The target is a HEPN domain-containing protein from Streptomyces: MGECRDRRLGRCGEDDLALAGGYLRVAETAARHWIAQAPDDLLPLPILYNYRHSIELSLKWLIRKAAQCALREGYAGEEDLSPGQLDKRLRTHNIRRLADCLNRYLALLDLPKVEQRIDPESWTQLNWLDSEDATGETYRYAVVGHGVGRAPARSVQQNVNFYEQVNELHKLAHLLWGGYSAHLGEYEDWQIEYLEAMDTAGY

The starting design is a 70-residue minibinder: MNKLEKLVEYIKENGSEEMYEKAKEVAEEVLEEYGEDDEKVLNKFLIEYGERYMDGLETYRLAMEFLSKQ

Structure prediction before any mutation:
Amino acid sequence: MGECRDRRLGRCGEDDLALAGGYLRVAETAARHWIAQAPDDLLPLPILYNYRHSIELSLKWLIRKAAQCALREGYAGEEDLSPGQLDKRLRTHNIRRLADCLNRYLALLDLPKVEQRIDPESWTQLNWLDSEDATGETYRYAVVGHGVGRAPARSVQQNVNFYEQVNELHKLAHLLWGGYSAHLGEYEDWQIEYLEAMDTAGY
Amino acid sequence: MNKLEKLVEYIKENGSEEMYEKAKEVAEEVLEEYGEDDEKVLNKFLIEYGERYMDGLETYRLAMEFLSKQ
């Protein structure tokens, strides 16, 4: 290869999971640097933002994958799972709405009952993140609101517990990006193999 | 005792019991596979642990703390 560029993965390079991985890698690289080189007070907020953004993208990818699997299994419920409707439904930055959506779609799959919902620990962490940053603004700005409603974007507690917040988002981001994505990927592979076997037998 | 074994002991003393058990597991595998080079073994441990377990950032923090005291 005469001149090597970045990787040339077609579909992988274009979806939300690949982007989530990129933001996770940026966040983790910066977090390790920040841990090793402290006391750089300028890095925690960008680090938290990139973790939070990775989590959002991972949730969106998981929602789409679960919807695809549900449709493949013959889903015929009232909620429209078509790609166009998913595009509209997923135009939110709200973590709780995304988590609720994922829960609903996992419940549609032929999985063990404990896997038909987000695990309790992750659910607690997602609710915590929603309480900290429901709008996606907490880590991007010093203040939020307009006019007389302007206020600091973060509480005093948020500003003094940066490492704890970084570590919690790191764990959550990795679980969603790596753990849940692998689980649904394996489920989809199984599902496709089953359907190919049924088609070959003439069903 | 090599640096990785000292780090695992540090994790035993300063981390959770669960973190220690995971670190011990990964350290045994890394030492068995790569054995001889203190720096290589330590770096490989941090990579393998981080890829396998979600608390890899905390493990990294403990490792940096450990190294600062050497």

All structures and binding outcomes here come from prediction, and none is measured.

The first candidate carries p.Arg61Asn, and its predicted recognition of the target is far poorer than that of the starting design, our initial baseline. Arg61, on the binder's fourth helix, rests against target Ile35 and Tyr163. With asparagine there, the binder has no reliable placement on the target. Arginine's long side chain can provide packing surface as well as charge, and asparagine is probably too short to replace it.

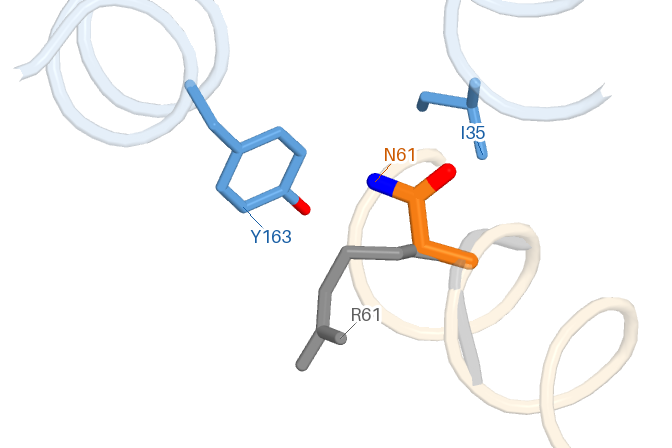
Binder p.Arg61Asn is overlaid on the baseline pose near target Ile35 and Tyr163, with the old side chain gray, the new one orange and target residues blue. The close-ups each come from a single predicted structure, whose polar contacts are dashed; some don't hold up in repeat predictions, and the text doesn't count them.

The mutation p.Leu57His likely makes the binder far looser than the baseline. Leu57, also on helix 4, sits against target Ala31, Ile35 and His170, whereas the histidine variant finds no convincing binding position. A polar ring is plausibly a poor substitute for leucine beside nonpolar alanine and isoleucine.

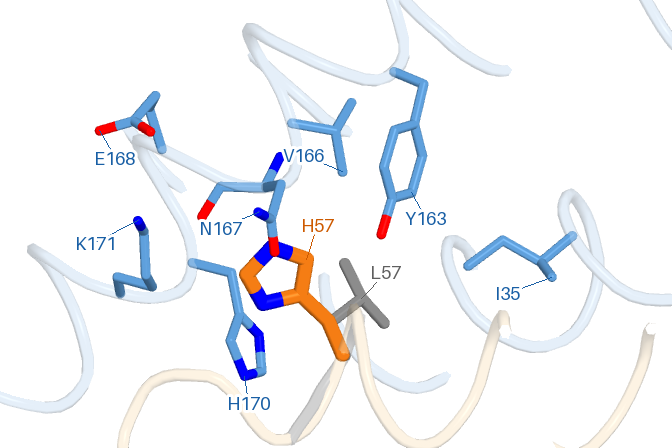
Binder p.Leu57His is overlaid on the baseline pose, with target residues including Ile35, Val166 and His170.

For p.Leu57Tyr, predicted affinity falls far below the baseline. Leucine's contacts with target Ala31, Ile35 and His170 give way to an uncertain complex. Tyrosine offers plenty of packing surface, but its rigid ring and hydroxyl may need more room than this site has.

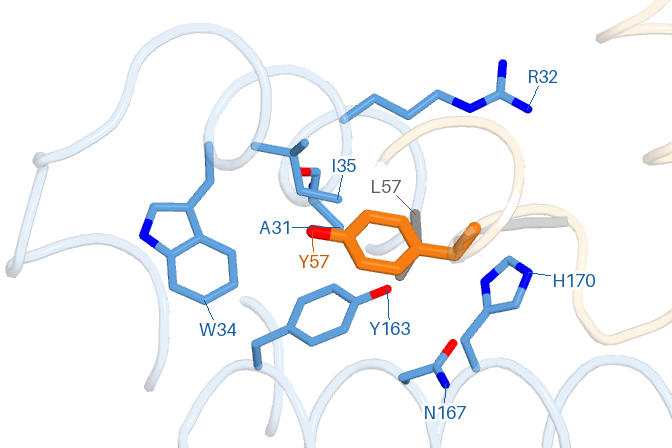
Binder p.Leu57Tyr is superimposed on the baseline pose, with target residues including Ala31, Ile35 and His170.

In the modelled complex, p.Arg61Lys is a strongly affinity-reducing mutation. Lysine keeps the positive charge, yet the binder no longer docks convincingly. This suggests that packing against target Ile35 and Tyr163 depends on arginine's reach or its flat guanidinium group, and that charge alone is insufficient.

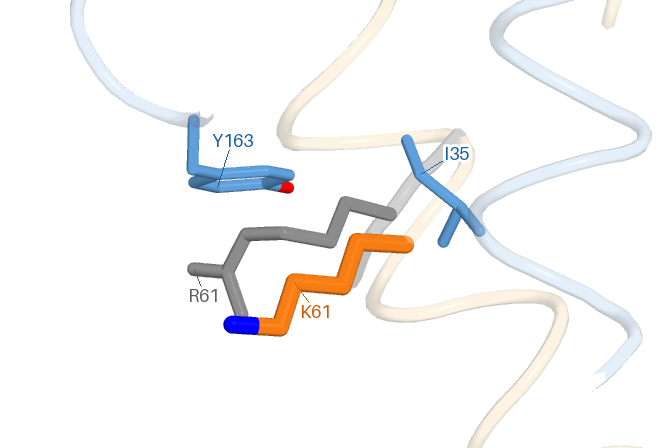
Binder p.Arg61Lys is shown with target Ile35 and Tyr163.

In the p.Leu57Phe candidate, predicted recognition is far poorer than in the baseline. No dependable arrangement replaces leucine's fit against target Ala31, Ile35 and His170. Phenylalanine is hydrophobic and lacks tyrosine's hydroxyl, so polarity cannot be the whole problem at this position. Size and shape probably matter too.

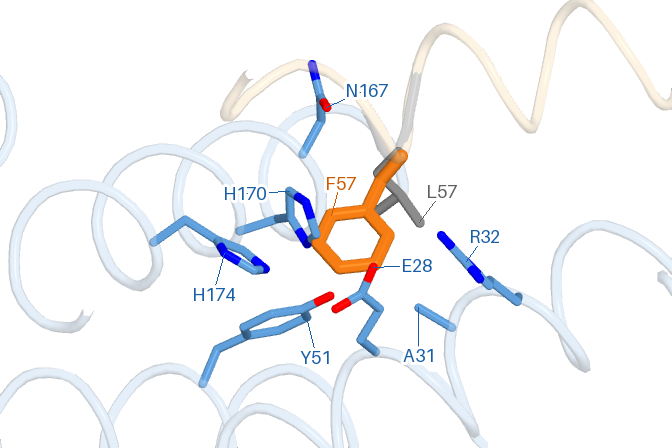
Binder p.Leu57Phe is placed on the baseline pose, with target residues including Ala31, Tyr51 and His170.

The mutation p.Leu46Met likely leaves the binder neither tighter nor looser. Leu46, on binder helix 3, only grazes target Arg32, and methionine does the same. Exchanging similarly sized hydrophobic residues presumably matters little where contact is so light. The baseline keeps leucine.

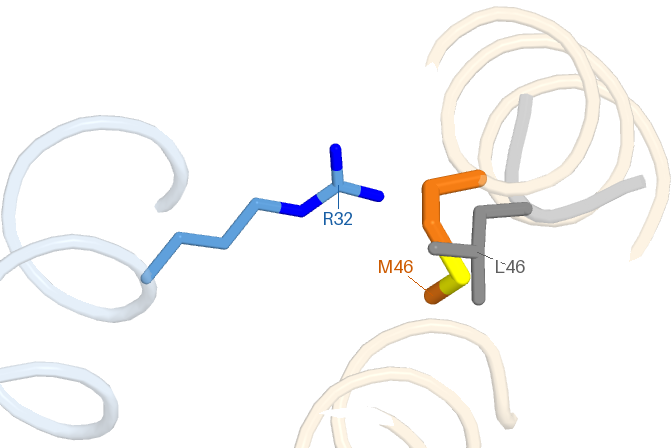
Binder p.Leu46Met is shown beside target Arg32.

For p.Met54Gln, computed affinity drops sharply. Met54 lies in the binder loop between helices 3 and 4 and leans on target Leu175, while the glutamine variant cannot be placed with confidence. Glutamine has about the same reach, so it may bring a polar amide up against that nonpolar leucine.

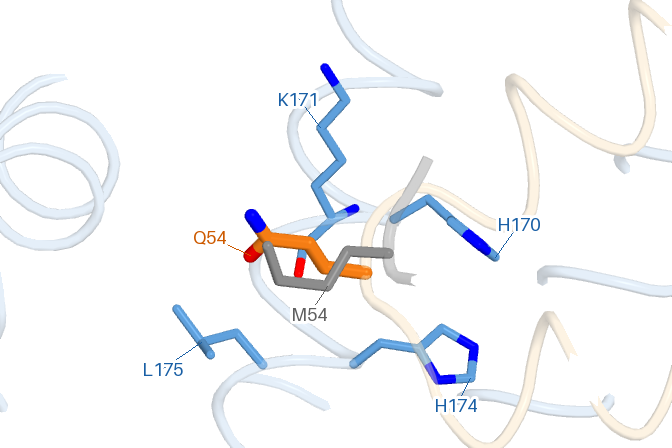
Binder p.Met54Gln is shown with target His170, Lys171, His174 and Leu175.

The mutation p.Tyr60Trp is predicted to be strongly affinity-reducing. Tyr60, on binder helix 4, lies against target Arg32 and Ile35, and with tryptophan the binding geometry becomes uncertain. Both residues are aromatic, but the larger indole may not fit the space that tyrosine occupies.

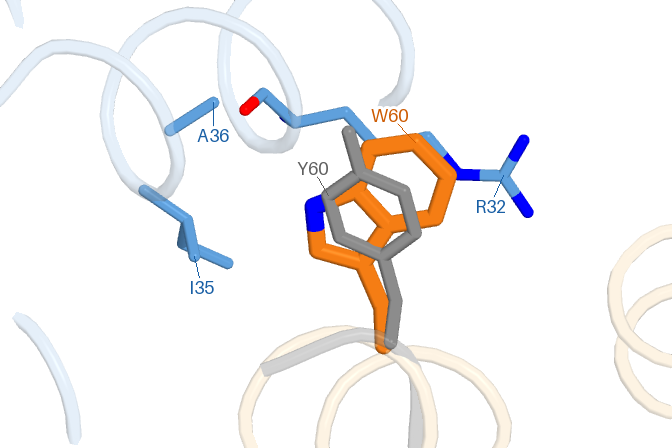
Binder p.Tyr60Trp is overlaid on the baseline pose near target Arg32, Ile35 and Ala36.

In the p.Ile47Asp candidate, predicted recognition is greatly improved over the baseline. Ile47, on binder helix 3, makes no consistent target contact, whereas aspartate forms a salt bridge with target Arg32. Other contacts appear too: backbone hydrogen bonds link binder Leu46 to target Arg32 and binder Gly50 to target His174, and binder Leu57 now reaches target Val166. Giving the arginine an oppositely charged partner seems to anchor helix 3 and seat its neighbours better. This candidate becomes the baseline.

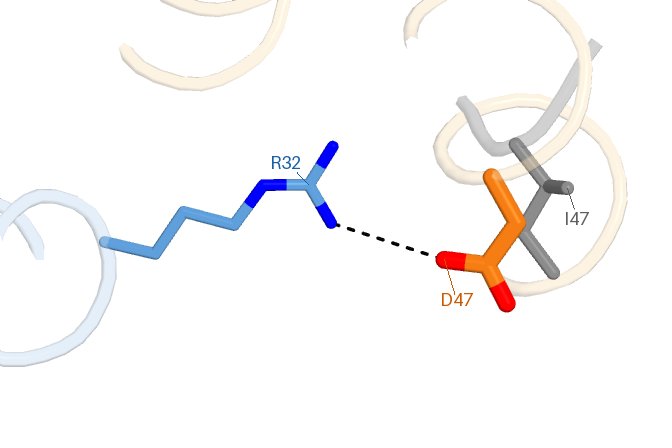
Binder p.Ile47Asp is shown with target Arg32.

Added to that baseline, p.Asp55Tyr likely makes a looser binder. Asp55, in the binder loop, just brushes target Lys171. Tyrosine packs against that lysine, and binder Tyr53 gains a backbone hydrogen bond to target His170. However, target His174 loses both its hydrogen bond to binder Gly50 and its packing with binder Met54. The ring may shift the loop, trading useful contacts for less valuable ones. Asp55 stays.

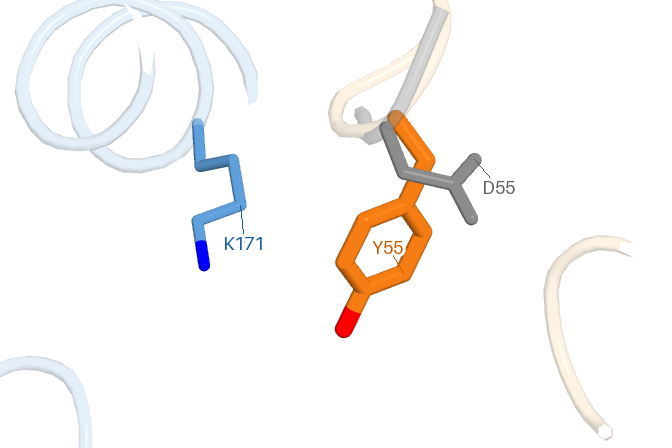
Binder p.Asp55Tyr is shown beside target Lys171.

For p.Glu58Leu, predicted affinity falls far below the baseline. Glu58, on binder helix 4, hydrogen bonds to target Tyr163, while leucine rests against target Asn167 instead. A hydrocarbon side chain cannot accept a hydrogen bond, and the new packing apparently does not compensate.

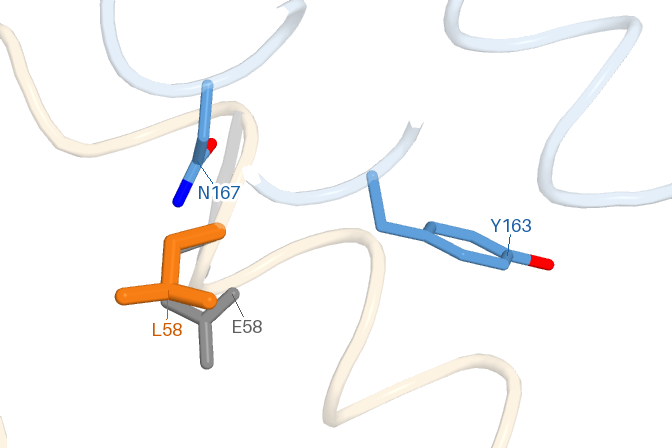
Binder p.Glu58Leu is shown with target Tyr163 and Asn167.

In the modelled complex, p.Met54Ser is an affinity-enhancing mutation. In the current baseline, binder Met54 contacts target Lys171, His174 and Leu175. Serine gives up Leu175, keeps the other contacts and adds a hydrogen bond to His174. Its small size may let it make a polar contact that the longer glutamine could not, although glutamine was tried without Asp47, so the comparison is imperfect. Ser54 joins Asp47 in the baseline.

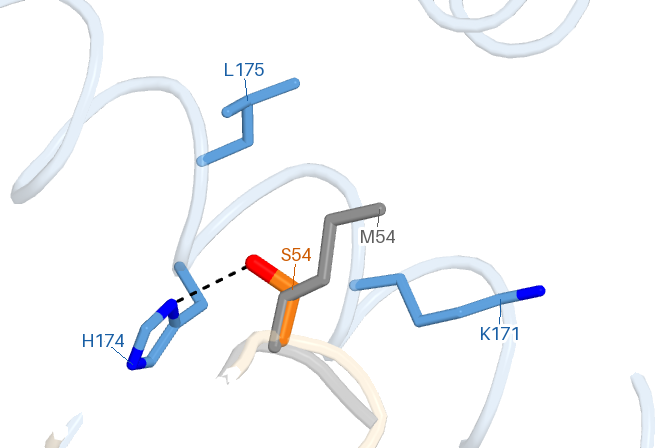
Binder p.Met54Ser is shown with target Lys171, His174 and Leu175.

In the p.Met64Ile candidate, predicted recognition is about equal to that of the baseline. At this position on binder helix 4, either side chain lies against target Ile35 and Ala36. That nonpolar patch seems to accept both a flexible and a branched hydrophobic partner. Met64 is retained.

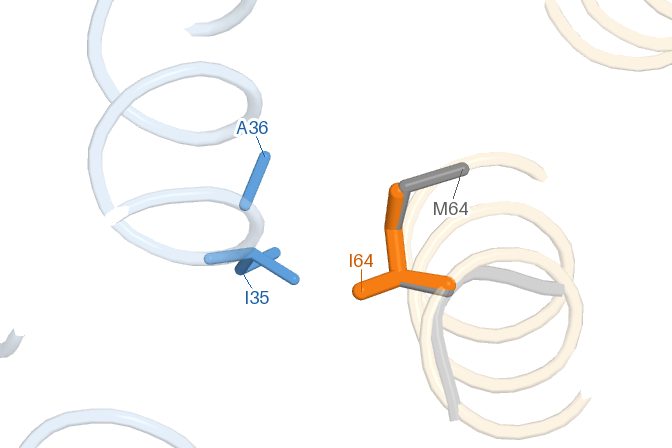
Binder p.Met64Ile is shown beside target Ile35 and Ala36.

The mutation p.Glu58Ala likely makes the binder looser than the baseline. Alanine loses glutamate's hydrogen bond to target Tyr163 and only skims that residue and target Asn167. The hydrogen bond from binder Ser54 to target His174 also disappears. Since both leucine and alanine fall short here, glutamate's polar end is probably what matters.

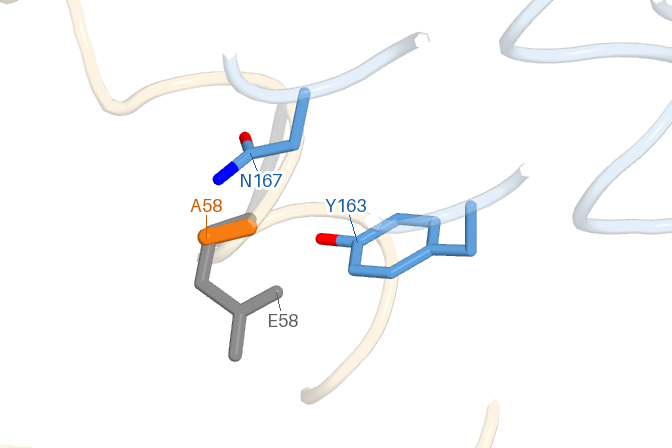
Binder p.Glu58Ala is shown with target Tyr163 and Asn167.

For p.Leu57Arg, expected affinity falls steeply. In this baseline, binder Leu57 nestles among target Ala31, Ile35, Val166 and His170, and the arginine variant has no well-defined binding position. Burying a long, charged side chain in such largely nonpolar surroundings is probably costly.

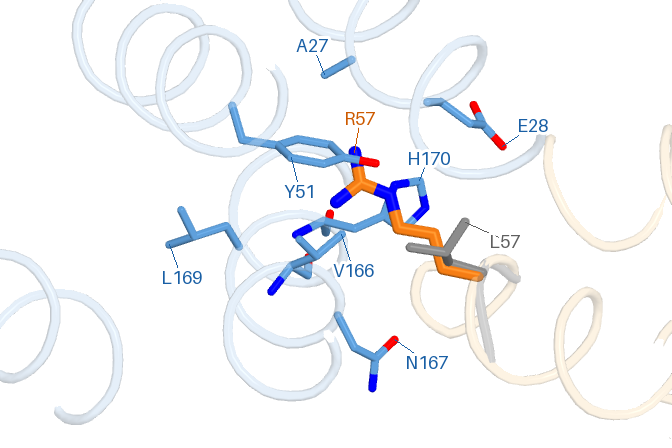
Binder p.Leu57Arg is overlaid on the baseline pose, with target residues including Tyr51, Val166 and His170.

The best design overall carries p.Ile47Asp and p.Met54Ser, has a confidently modelled interface and is predicted to bind far better than the start: MNKLEKLVEYIKENGSEEMYEKAKEVAEEVLEEYGEDDEKVLNKFLDEYGERYSDGLETYRLAMEFLSKQ

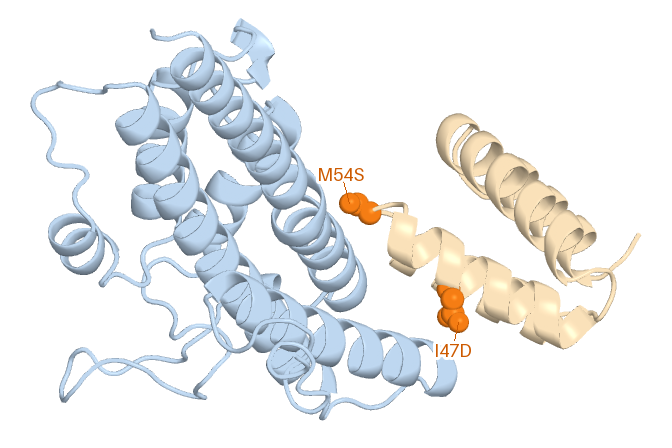
The whole final complex shows the target in pale blue and the binder in pale orange, with side chains that differ from the start as orange spheres.

Against this target, the predictions favor a closely fitted binder helix 4, with Leu57, Tyr60, Arg61 and Met64 gathered around target Ile35. Position 57 favors leucine over every ring tried and over arginine. Position 60 favors tyrosine over the bulkier tryptophan, and position 61 favors arginine even over lysine. Position 64 is more forgiving, accepting methionine or isoleucine.

Around that packing, the predictions favor well-placed polar partners on the binder: aspartate at 47 for target Arg32, a small hydrogen-bonding serine at 54 for target His174, and glutamate at 58 for target Tyr163. They argue against extra bulk or charge at 57, nonpolar replacements at 58, glutamine at 54, and loop mutations such as tyrosine at 55 that gain packing at the expense of contacts with target His174.